# Tuning a minibinder against an Alcanivorax lipoprotein

The target, a DUF6694 family lipoprotein from Alcanivorax (possibly one domain of it): MKGCVRLLFMMVALWLAGCAGPRIDGTSEESLLQTIDQVRASLPEDLHSQFNEALMLVAFSQIGQEYVAATSPEELAAAAEQVRSGLDSLSANQILRQARAIRAREQKMKSRESHRETP

The 67-residue starting minibinder: SEEIREAAQALFEAFVALFRRIPDARSRRFFRRRFRRDLGRLVERLGGDGGLEELVERFMRALEAEA

Predicted complex (target, then binder):
């Protein structure tokens, strides 16, 4: 037996615990909303508020770049679809990580805000 | 144009759907303020279409009422 089956079980279990957490399914509005709840639930409860902020920041940042650049109805419609596709396949940790990067970028852009104001 | 307003409507509806899944009132208020600011810039960029301005205002009031 040599424990090959046990090793495989342990490797599968570690994989499931490590990288196999639930992910956003952005292929439809219904699947998006259902998987948001599942992904949030995969985090410790004390991170749920942070996740809520991160989710909206990631969604807004991706879509905000698209619609700010839009010059036509087709580009705006693509931005609307991007709400779901931009979140698709992201895990809770990926959402938290992307939000951290967005905040860091915004902090740099807003360093003038703490001095404000006048150019 | 009517086509731009229809596309904007679809985008706004997608954000409303996401807001309804966020139970945290503080986060919802924070992002409502961001949307108001950034949607104002979108209206300016797209030439200040009067119907688009009115749509944005209606959308922002709907988000506030949902809270």
């Amino acid at each position: 037996m040599k424990g090959c089956v046990r090793l495989l079980f342990m490797m599968v279990a570690l994989w499931l615990a490590g990288c196999a957490g639930p992910r956003i399914d952005g292929t439809s509005e219904e699947s998006l909303l259902q998987t948001i709840d599942q992904v949030r639930a995969s985090l410790p409860e004390d991170l749920h508020s942070q996740f809520n902020e991160a989710l909206m920041l990631v969604a807004f940042s991706q879509i905000g770049q698209e619609y700010v650049a839009a010059t036509s109805p087709e580009e705006l419609a693509a931005a609307a679809e991007q709400v779901r596709s931009g979140l698709d396949s992201l895990s809770a940790n990926q959402i938290l990580r992307q939000a951290r990067a967005i905040r860091a970028r915004e902090q740099k852009m807003k360093s003038r805000e703490s001095h404000r104001e006048t150019p | 144009s009517e086509e731009i307003r229809e596309a904007a409507q679809a985008l706004f509806e997608a954000f409303v759907a996401l807001f309804r899944r966020i139970p945290d009132a503080r986060s919802r208020r924070f992002f409502r303020r961001r949307f108001r600011r950034d949607l104002g810039r979108l209206v300016e960029r797209l030439g200040g279409d009067g119907g688009l301005e009115e749509l944005v205002e209606r959308f922002m009031r709907a988000l506030e009422a949902e809270a």

The target site is mostly helical and mixes nonpolar residues, such as Leu33, Met56, Phe60 and Leu76, with polar and charged ones, such as Asn52, Glu53 and Glu106. Every structure and outcome here comes from computation, with nothing measured in an experiment. Each round mutates the incumbent, the best binder so far, and is judged against it.

## Round 1

Q: What does changing binder phenylalanine 35 to methionine, in helix 2, do?

A: The prediction is essentially unchanged, so the starting design stays. Neither version docks reliably, leaving no contacts to compare.

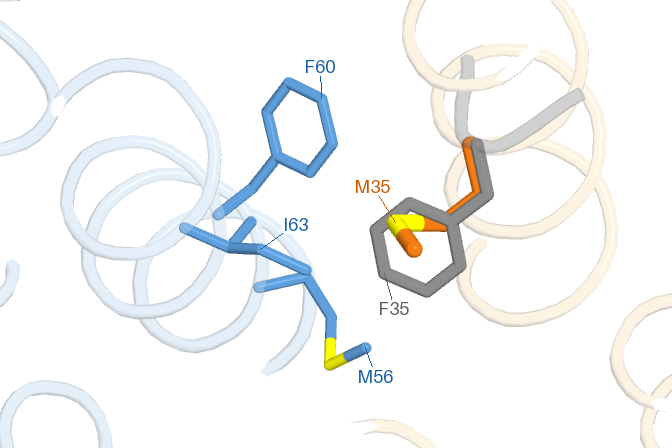
Phenylalanine 35 to methionine near target Met56, Phe60 and Ile63, with the old side chain gray, the new one orange and target residues blue. Here and below, any dashes link polar atoms that lie close in one sampled model; the description keeps to bonds found in a majority of the models.

## Round 2

Q: What about phenylalanine 35 to tryptophan?

A: This is computed to be unfavorable and is dropped. The larger ring still yields no trustworthy complex, so contacts cannot explain the decline.

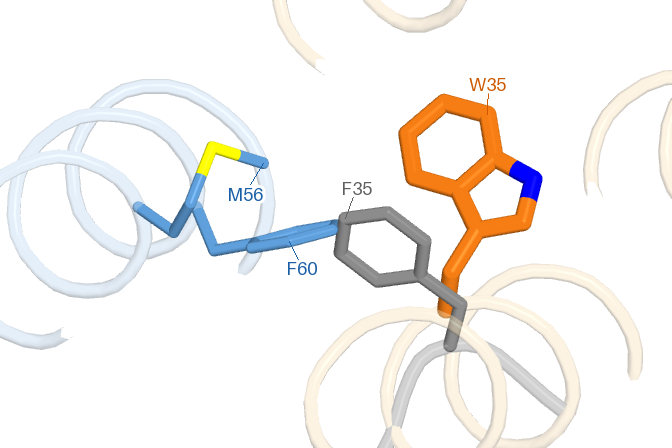
Phenylalanine 35 to tryptophan, with target Met56 and Phe60.

## Round 3

Q: How do alanine 14 to leucine (helix 1) and arginine 45 to alanine (helix 2) fare together?

A: Predicted affinity rises sharply, and this becomes the incumbent. The binder now has a defined placement: Leu14 lies against target Glu29, Ala80 and Val83, while Ala45 grazes target Thr71. Leucine plausibly supplies a nonpolar anchor that alanine is too short to provide, but neither mutation is tested alone.

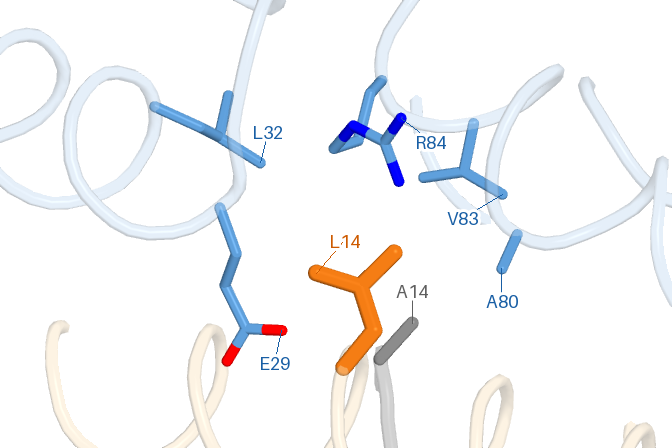
Alanine 14 to leucine, with target Glu29, Ala80 and Val83.

## Round 4

Q: What follows from arginine 34 to phenylalanine, in helix 2?

A: The design falls far behind in the prediction. Arg34 both rests on target Phe60 and forms a salt bridge with target Glu106. The ring reaches target Leu57 and Phe60 but cannot pair charges. Binder Asp24 and Arg26 also lose their polar links, suggesting that added nonpolar contact is a poor trade here.

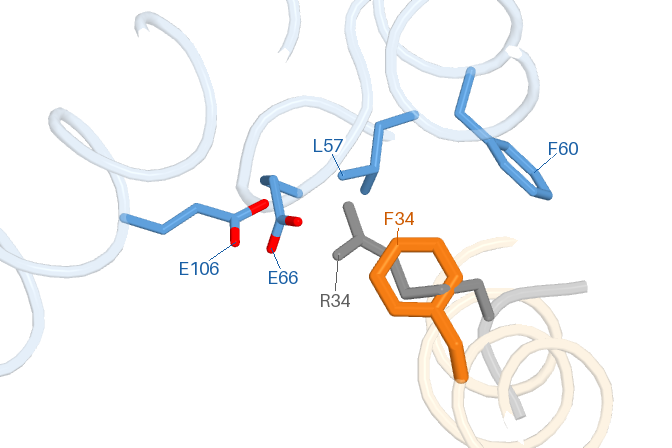
Arginine 34 to phenylalanine, with target Leu57, Phe60 and Glu106.

## Round 5

Q: What happens with isoleucine 4 to methionine and alanine 8 to tryptophan, both in helix 1?

A: The pair is predicted to bind more weakly. Position 4 extends from target Pro73 to Thr71, Ser72 and Leu76 as well, and position 8 goes from brushing target Leu76 to contacting it and Tyr67. However, binder Leu11 and Leu14 lose target Ala79 and Ala80, respectively. The added bulk may displace the helix.

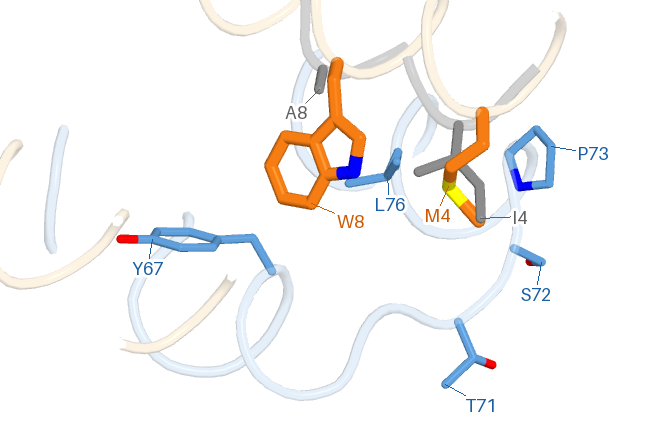
Isoleucine 4 to methionine and alanine 8 to tryptophan, with target Tyr67, Pro73 and Leu76.

## Round 6

Q: What is the effect of leucine 42 to phenylalanine, in helix 2?

A: The prediction hardly moves, and Leu42 stays. The ring keeps leucine's contact with target Tyr67 and adds Ala70 and Leu76, but binder Leu46 leaves target Thr71. Gain and loss may cancel.

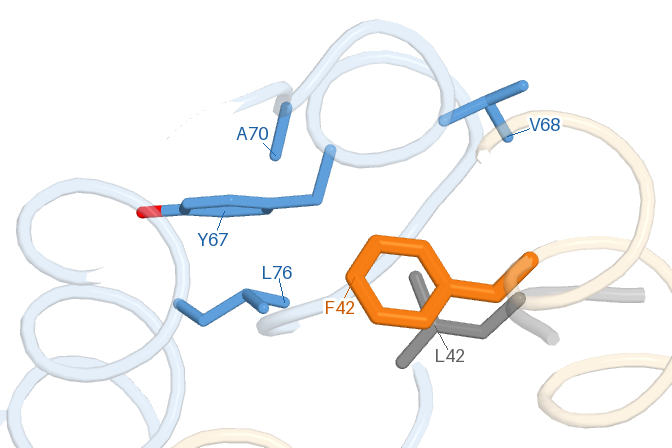
Leucine 42 to phenylalanine, with target Tyr67, Ala70 and Leu76.

## Round 7

Q: How does aspartate 24 to glutamate, in the loop between helices 1 and 2, turn out?

A: Predicted affinity falls. Asp24 hydrogen-bonds to target Ser49 and Asn52, whereas glutamate keeps only Ser49. The charge is identical, so the extra carbon probably misplaces the carboxylate.

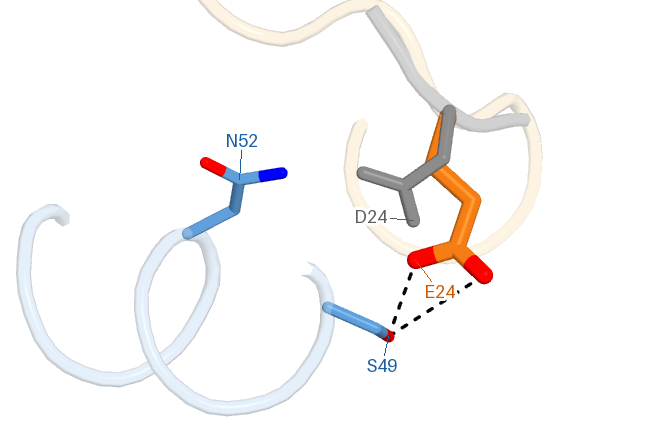
Aspartate 24 to glutamate, with target Ser49 and Asn52.

## Round 8

Q: What comes of leucine 18 to proline (helix 1) with arginine 26 to phenylalanine (helix 2)?

A: The combination is computed to be strongly unfavorable. Leu18 sits against target Leu32 and Met56, and Arg26 forms a salt bridge with target Glu53; the mutant has no dependable placement. Proline disrupts helices and phenylalanine removes the charge, so either could be responsible.

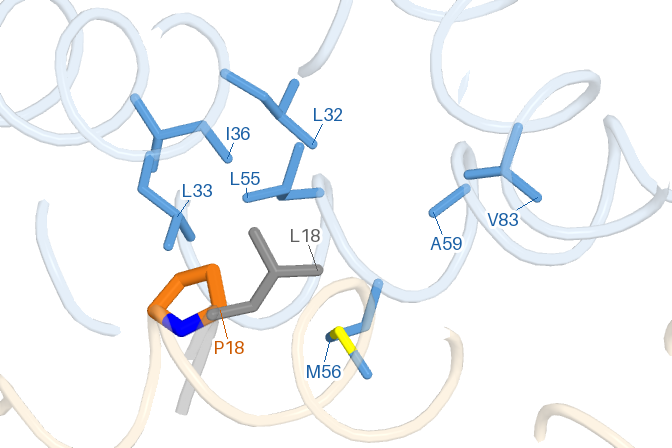
Leucine 18 to proline, with target Leu32 and Met56.

## Round 9

Q: How do alanine 17 to serine (helix 1) and phenylalanine 30 to tyrosine (helix 2) compare with the incumbent?

A: They come out behind in the prediction. Ser17 retains alanine's contact with target Leu33 and adds a hydrogen bond to target Glu29. Phe30 lies on target Glu53 and Leu57, but Tyr30 finds no lasting partner. That loss may outweigh the new bond, though the effects are not separated.

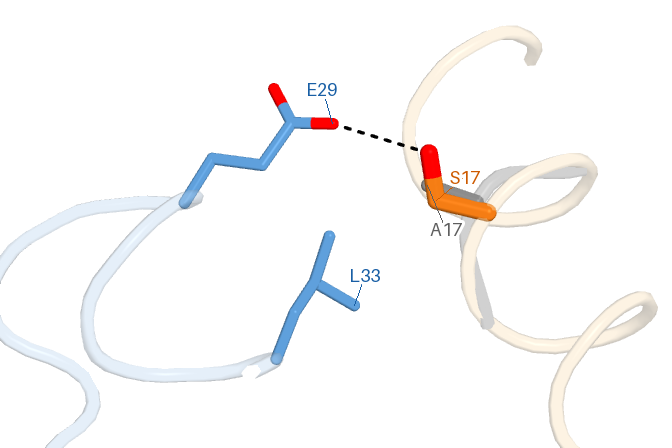
Alanine 17 to serine, with target Glu29 and Leu33.

## Round 10

Q: What does alanine 8 to glutamine do?

A: Predicted affinity drops steeply. Glutamine makes fuller contact with target Leu76 than alanine does, while binder Leu42 gains target Val68 and binder Leu46 loses target Thr71. A polar amide may suit leucine's surface poorly, but the contacts do not explain so large a drop.

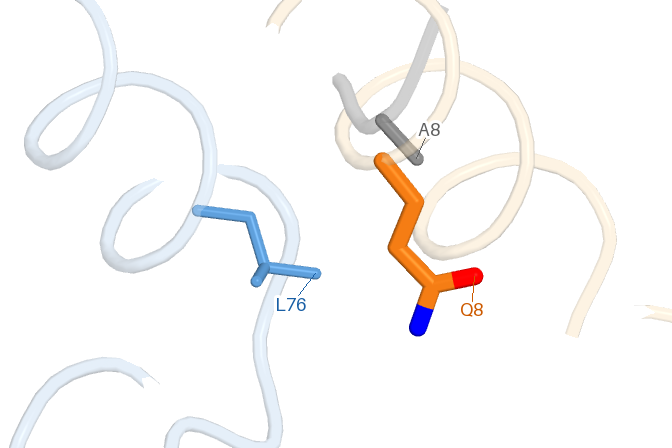
Alanine 8 to glutamine, with target Leu76.

## Round 11

Q: What about leucine 18 to asparagine with phenylalanine 35 to methionine?

A: This design is predicted to bind far more weakly. The incumbent places Leu18 on target Leu32 and Met56, and Phe35 on target Phe60; the mutant no longer docks convincingly. An amide in a nonpolar patch is a likely cost. Still, round 1 cannot clear Met35, because that comparison had no reliable interface to lose.

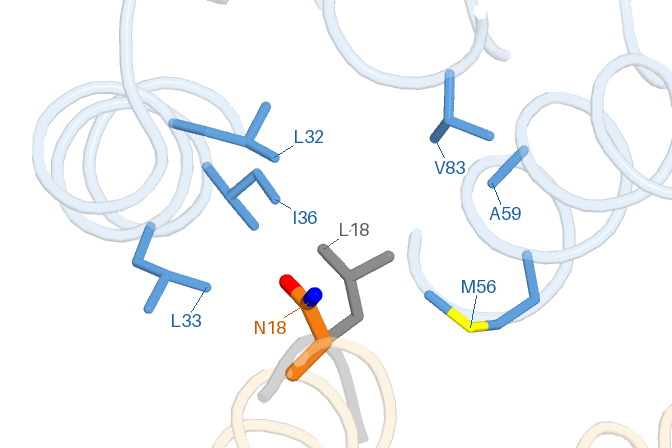
Leucine 18 to asparagine, with target Leu32 and Met56.

## Round 12

Q: How does aspartate 24 to threonine fare?

A: It is computed to be highly unfavorable. Aspartate's hydrogen bonds to target Ser49 and Asn52 give way to an uncertain complex. Together with round 7, this suggests that the loop needs both aspartate's carboxylate and its short reach.

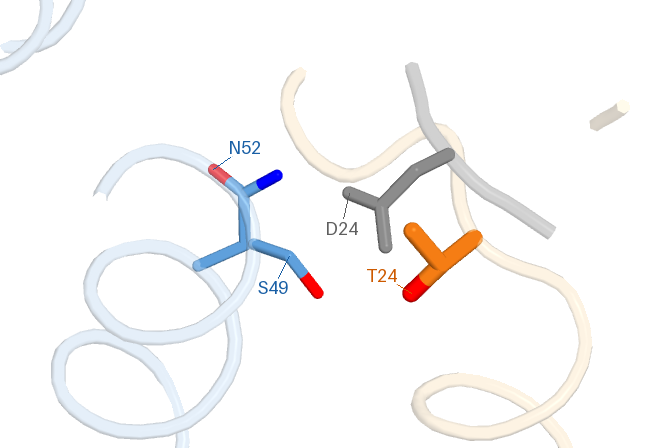
Aspartate 24 to threonine, with target Ser49 and Asn52.

## Round 13

Q: What results from leucine 11 to arginine (helix 1) and leucine 46 to isoleucine (helix 2)?

A: Predicted affinity plunges. Leu11 nestles among target Ile63, Ala79 and Ala80, and Leu46 meets target Thr71 and Leu76; the mutant cannot be placed with confidence. Burying a charge at position 11 is the likelier culprit, although Ile46 may contribute.

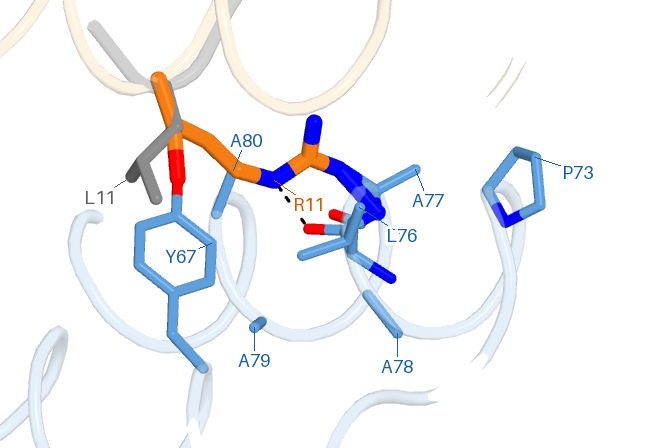
Leucine 11 to arginine, with target Leu76, Ala79 and Ala80.

## Round 14

Q: What happens on changing isoleucine 22 to glutamine, in the loop?

A: The two are about level in the prediction, so Ile22 stays. Both side chains contact target Asn52 and Met56, and binder Arg37 gains a salt bridge with target Glu106. This position appears to tolerate a polar tip.

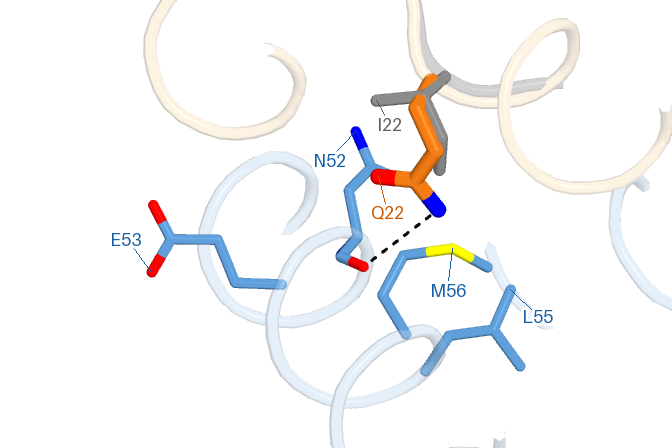
Isoleucine 22 to glutamine, with target Asn52 and Met56.

## Round 15

Q: What is the effect of alanine 10 to arginine, in helix 1?

A: It is computed to be favorable and joins the incumbent. Ala10 has no consistent target partner, Arg10 only skims target Ala77, and binder Leu18 loses target Met56. These contacts do not account for the gain.

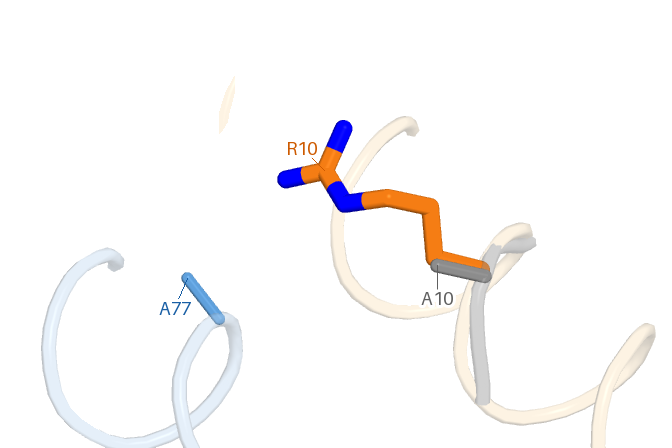
Alanine 10 to arginine, with target Ala77.

## Round 16

Q: How does isoleucine 22 to asparagine turn out?

A: It lands far behind in the prediction. Asparagine gives up target Met56 and only brushes target Asn52. Binder Asp24 loses its hydrogen bond to Asn52 and binder Phe30 leaves Met56, despite new contacts from binder Arg21 and Phe31. Since glutamine is tolerated in round 14, insufficient nonpolar reach seems a better explanation than the amide itself.

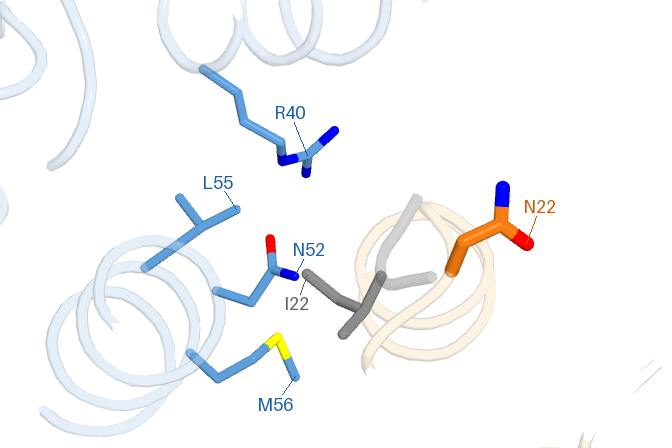
Isoleucine 22 to asparagine, with target Asn52 and Met56.

## Round 17

Q: What does alanine 8 to valine do?

A: The design is predicted to bind more tightly, and Val8 is carried forward. Like alanine, valine touches target Leu76 only lightly. Binder Leu42 gains target Val68, but it does so with glutamine too, so that explains little. Considering rounds 5 and 10, a compact nonpolar side chain seems to fit best.

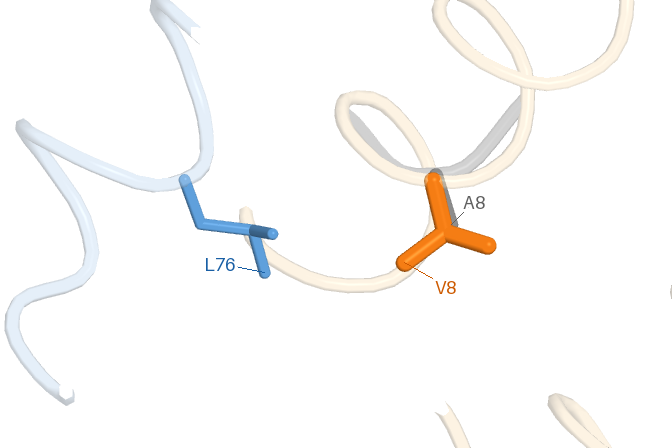
Alanine 8 to valine, with target Leu76.

## Round 18

Q: How do serine 27 to threonine and phenylalanine 30 to leucine, both in helix 2, fare?

A: The pair comes out ahead in the prediction and is kept. Ser27 merely skims target Ser49, Asn52, Glu53 and Met56, whereas Thr27 settles against the last three. Leu30 keeps phenylalanine's contact with Met56 but gives up target Leu57. Binder Arg34 gains Met56, and binder Asp38 gains target Phe60. An added methyl and a smaller neighbor may seat the helix better, but the credit cannot be divided.

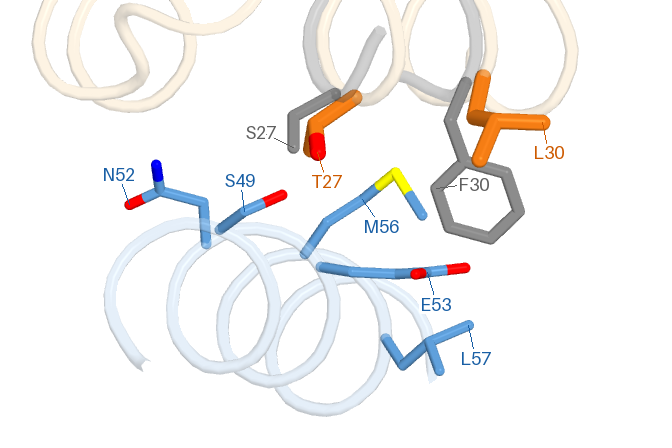
Serine 27 to threonine and phenylalanine 30 to leucine, with target Asn52, Glu53, Met56 and Leu57.

## Round 19

Q: What follows from arginine 34 to valine?

A: Predicted affinity falls sharply, so Arg34 stays. Arginine spans target Met56, Leu57 and Phe60 and pairs with target Glu106; valine keeps only Phe60, and contacts shift elsewhere. Both replacements tried here lose the salt bridge, pointing to a need for a long, positive side chain.

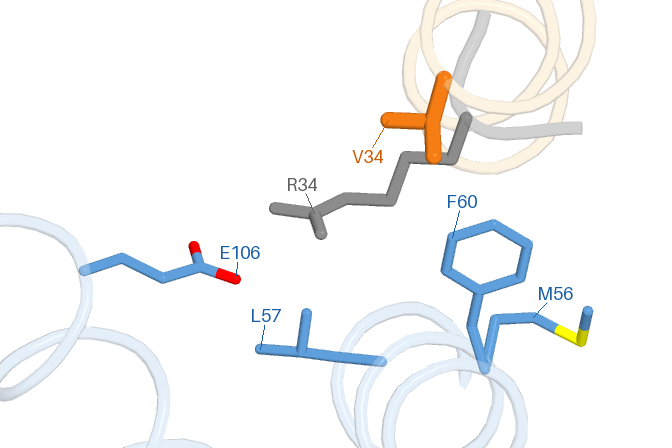
Arginine 34 to valine, with target Met56, Leu57, Phe60 and Glu106.

## The best design

The round 18 design is the overall best: SEEIREAVQRLFELFVALFRRIPDARTRRLFRRRFRRDLGRLVEALGGDGGLEELVERFMRALEAEA

It carries Val8, Arg10, Leu14, Thr27, Leu30 and Ala45. It comes out far ahead of the start in the prediction, with a confidently modelled interface.

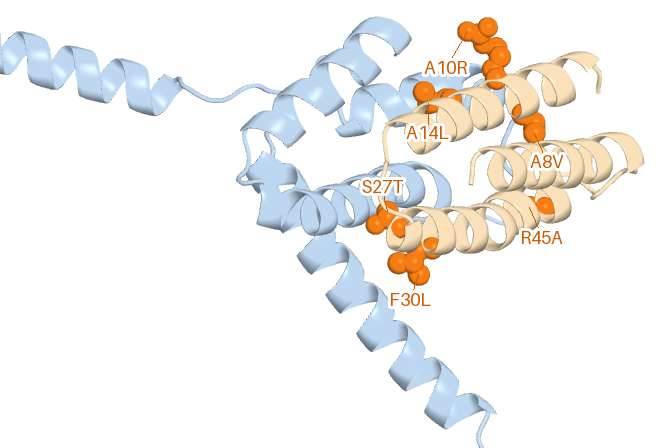
The final complex, with the target pale blue, the binder pale orange and side chains that differ from the start as orange spheres.

## What this target wants

The predictions favor a nonpolar face on binder helix 1: compact Val8 beside target Leu76, Leu11 and Leu14 around target Ala80, and Phe15 against target Ala59, Phe60, Ile63 and Val83. On binder helix 2, they favor Thr27 and Leu30 together at target Met56, with Phe31 and Phe35 meeting target Phe60. Evidence for most of these comes from paired mutations or modelled contacts alone.

The clearest polar preferences are binder Arg34, reaching target Glu106, and binder Asp24, hydrogen-bonding to target Asn52. Binder Arg21 and Arg26 add modelled salt bridges to target Asp37 and Glu53. Binder position 22 seems to need the reach of isoleucine or glutamine, and Arg10 is favored for unclear reasons.

The predictions disfavor replacing binder Arg34 or Asp24, and placing glutamine at 8 or asparagine at 22. Paired mutations also caution against bulk at 4 and 8, charge at 11, and proline or asparagine at 18. Extra contact at one position is no guarantee of higher predicted affinity, especially when established contacts are lost elsewhere.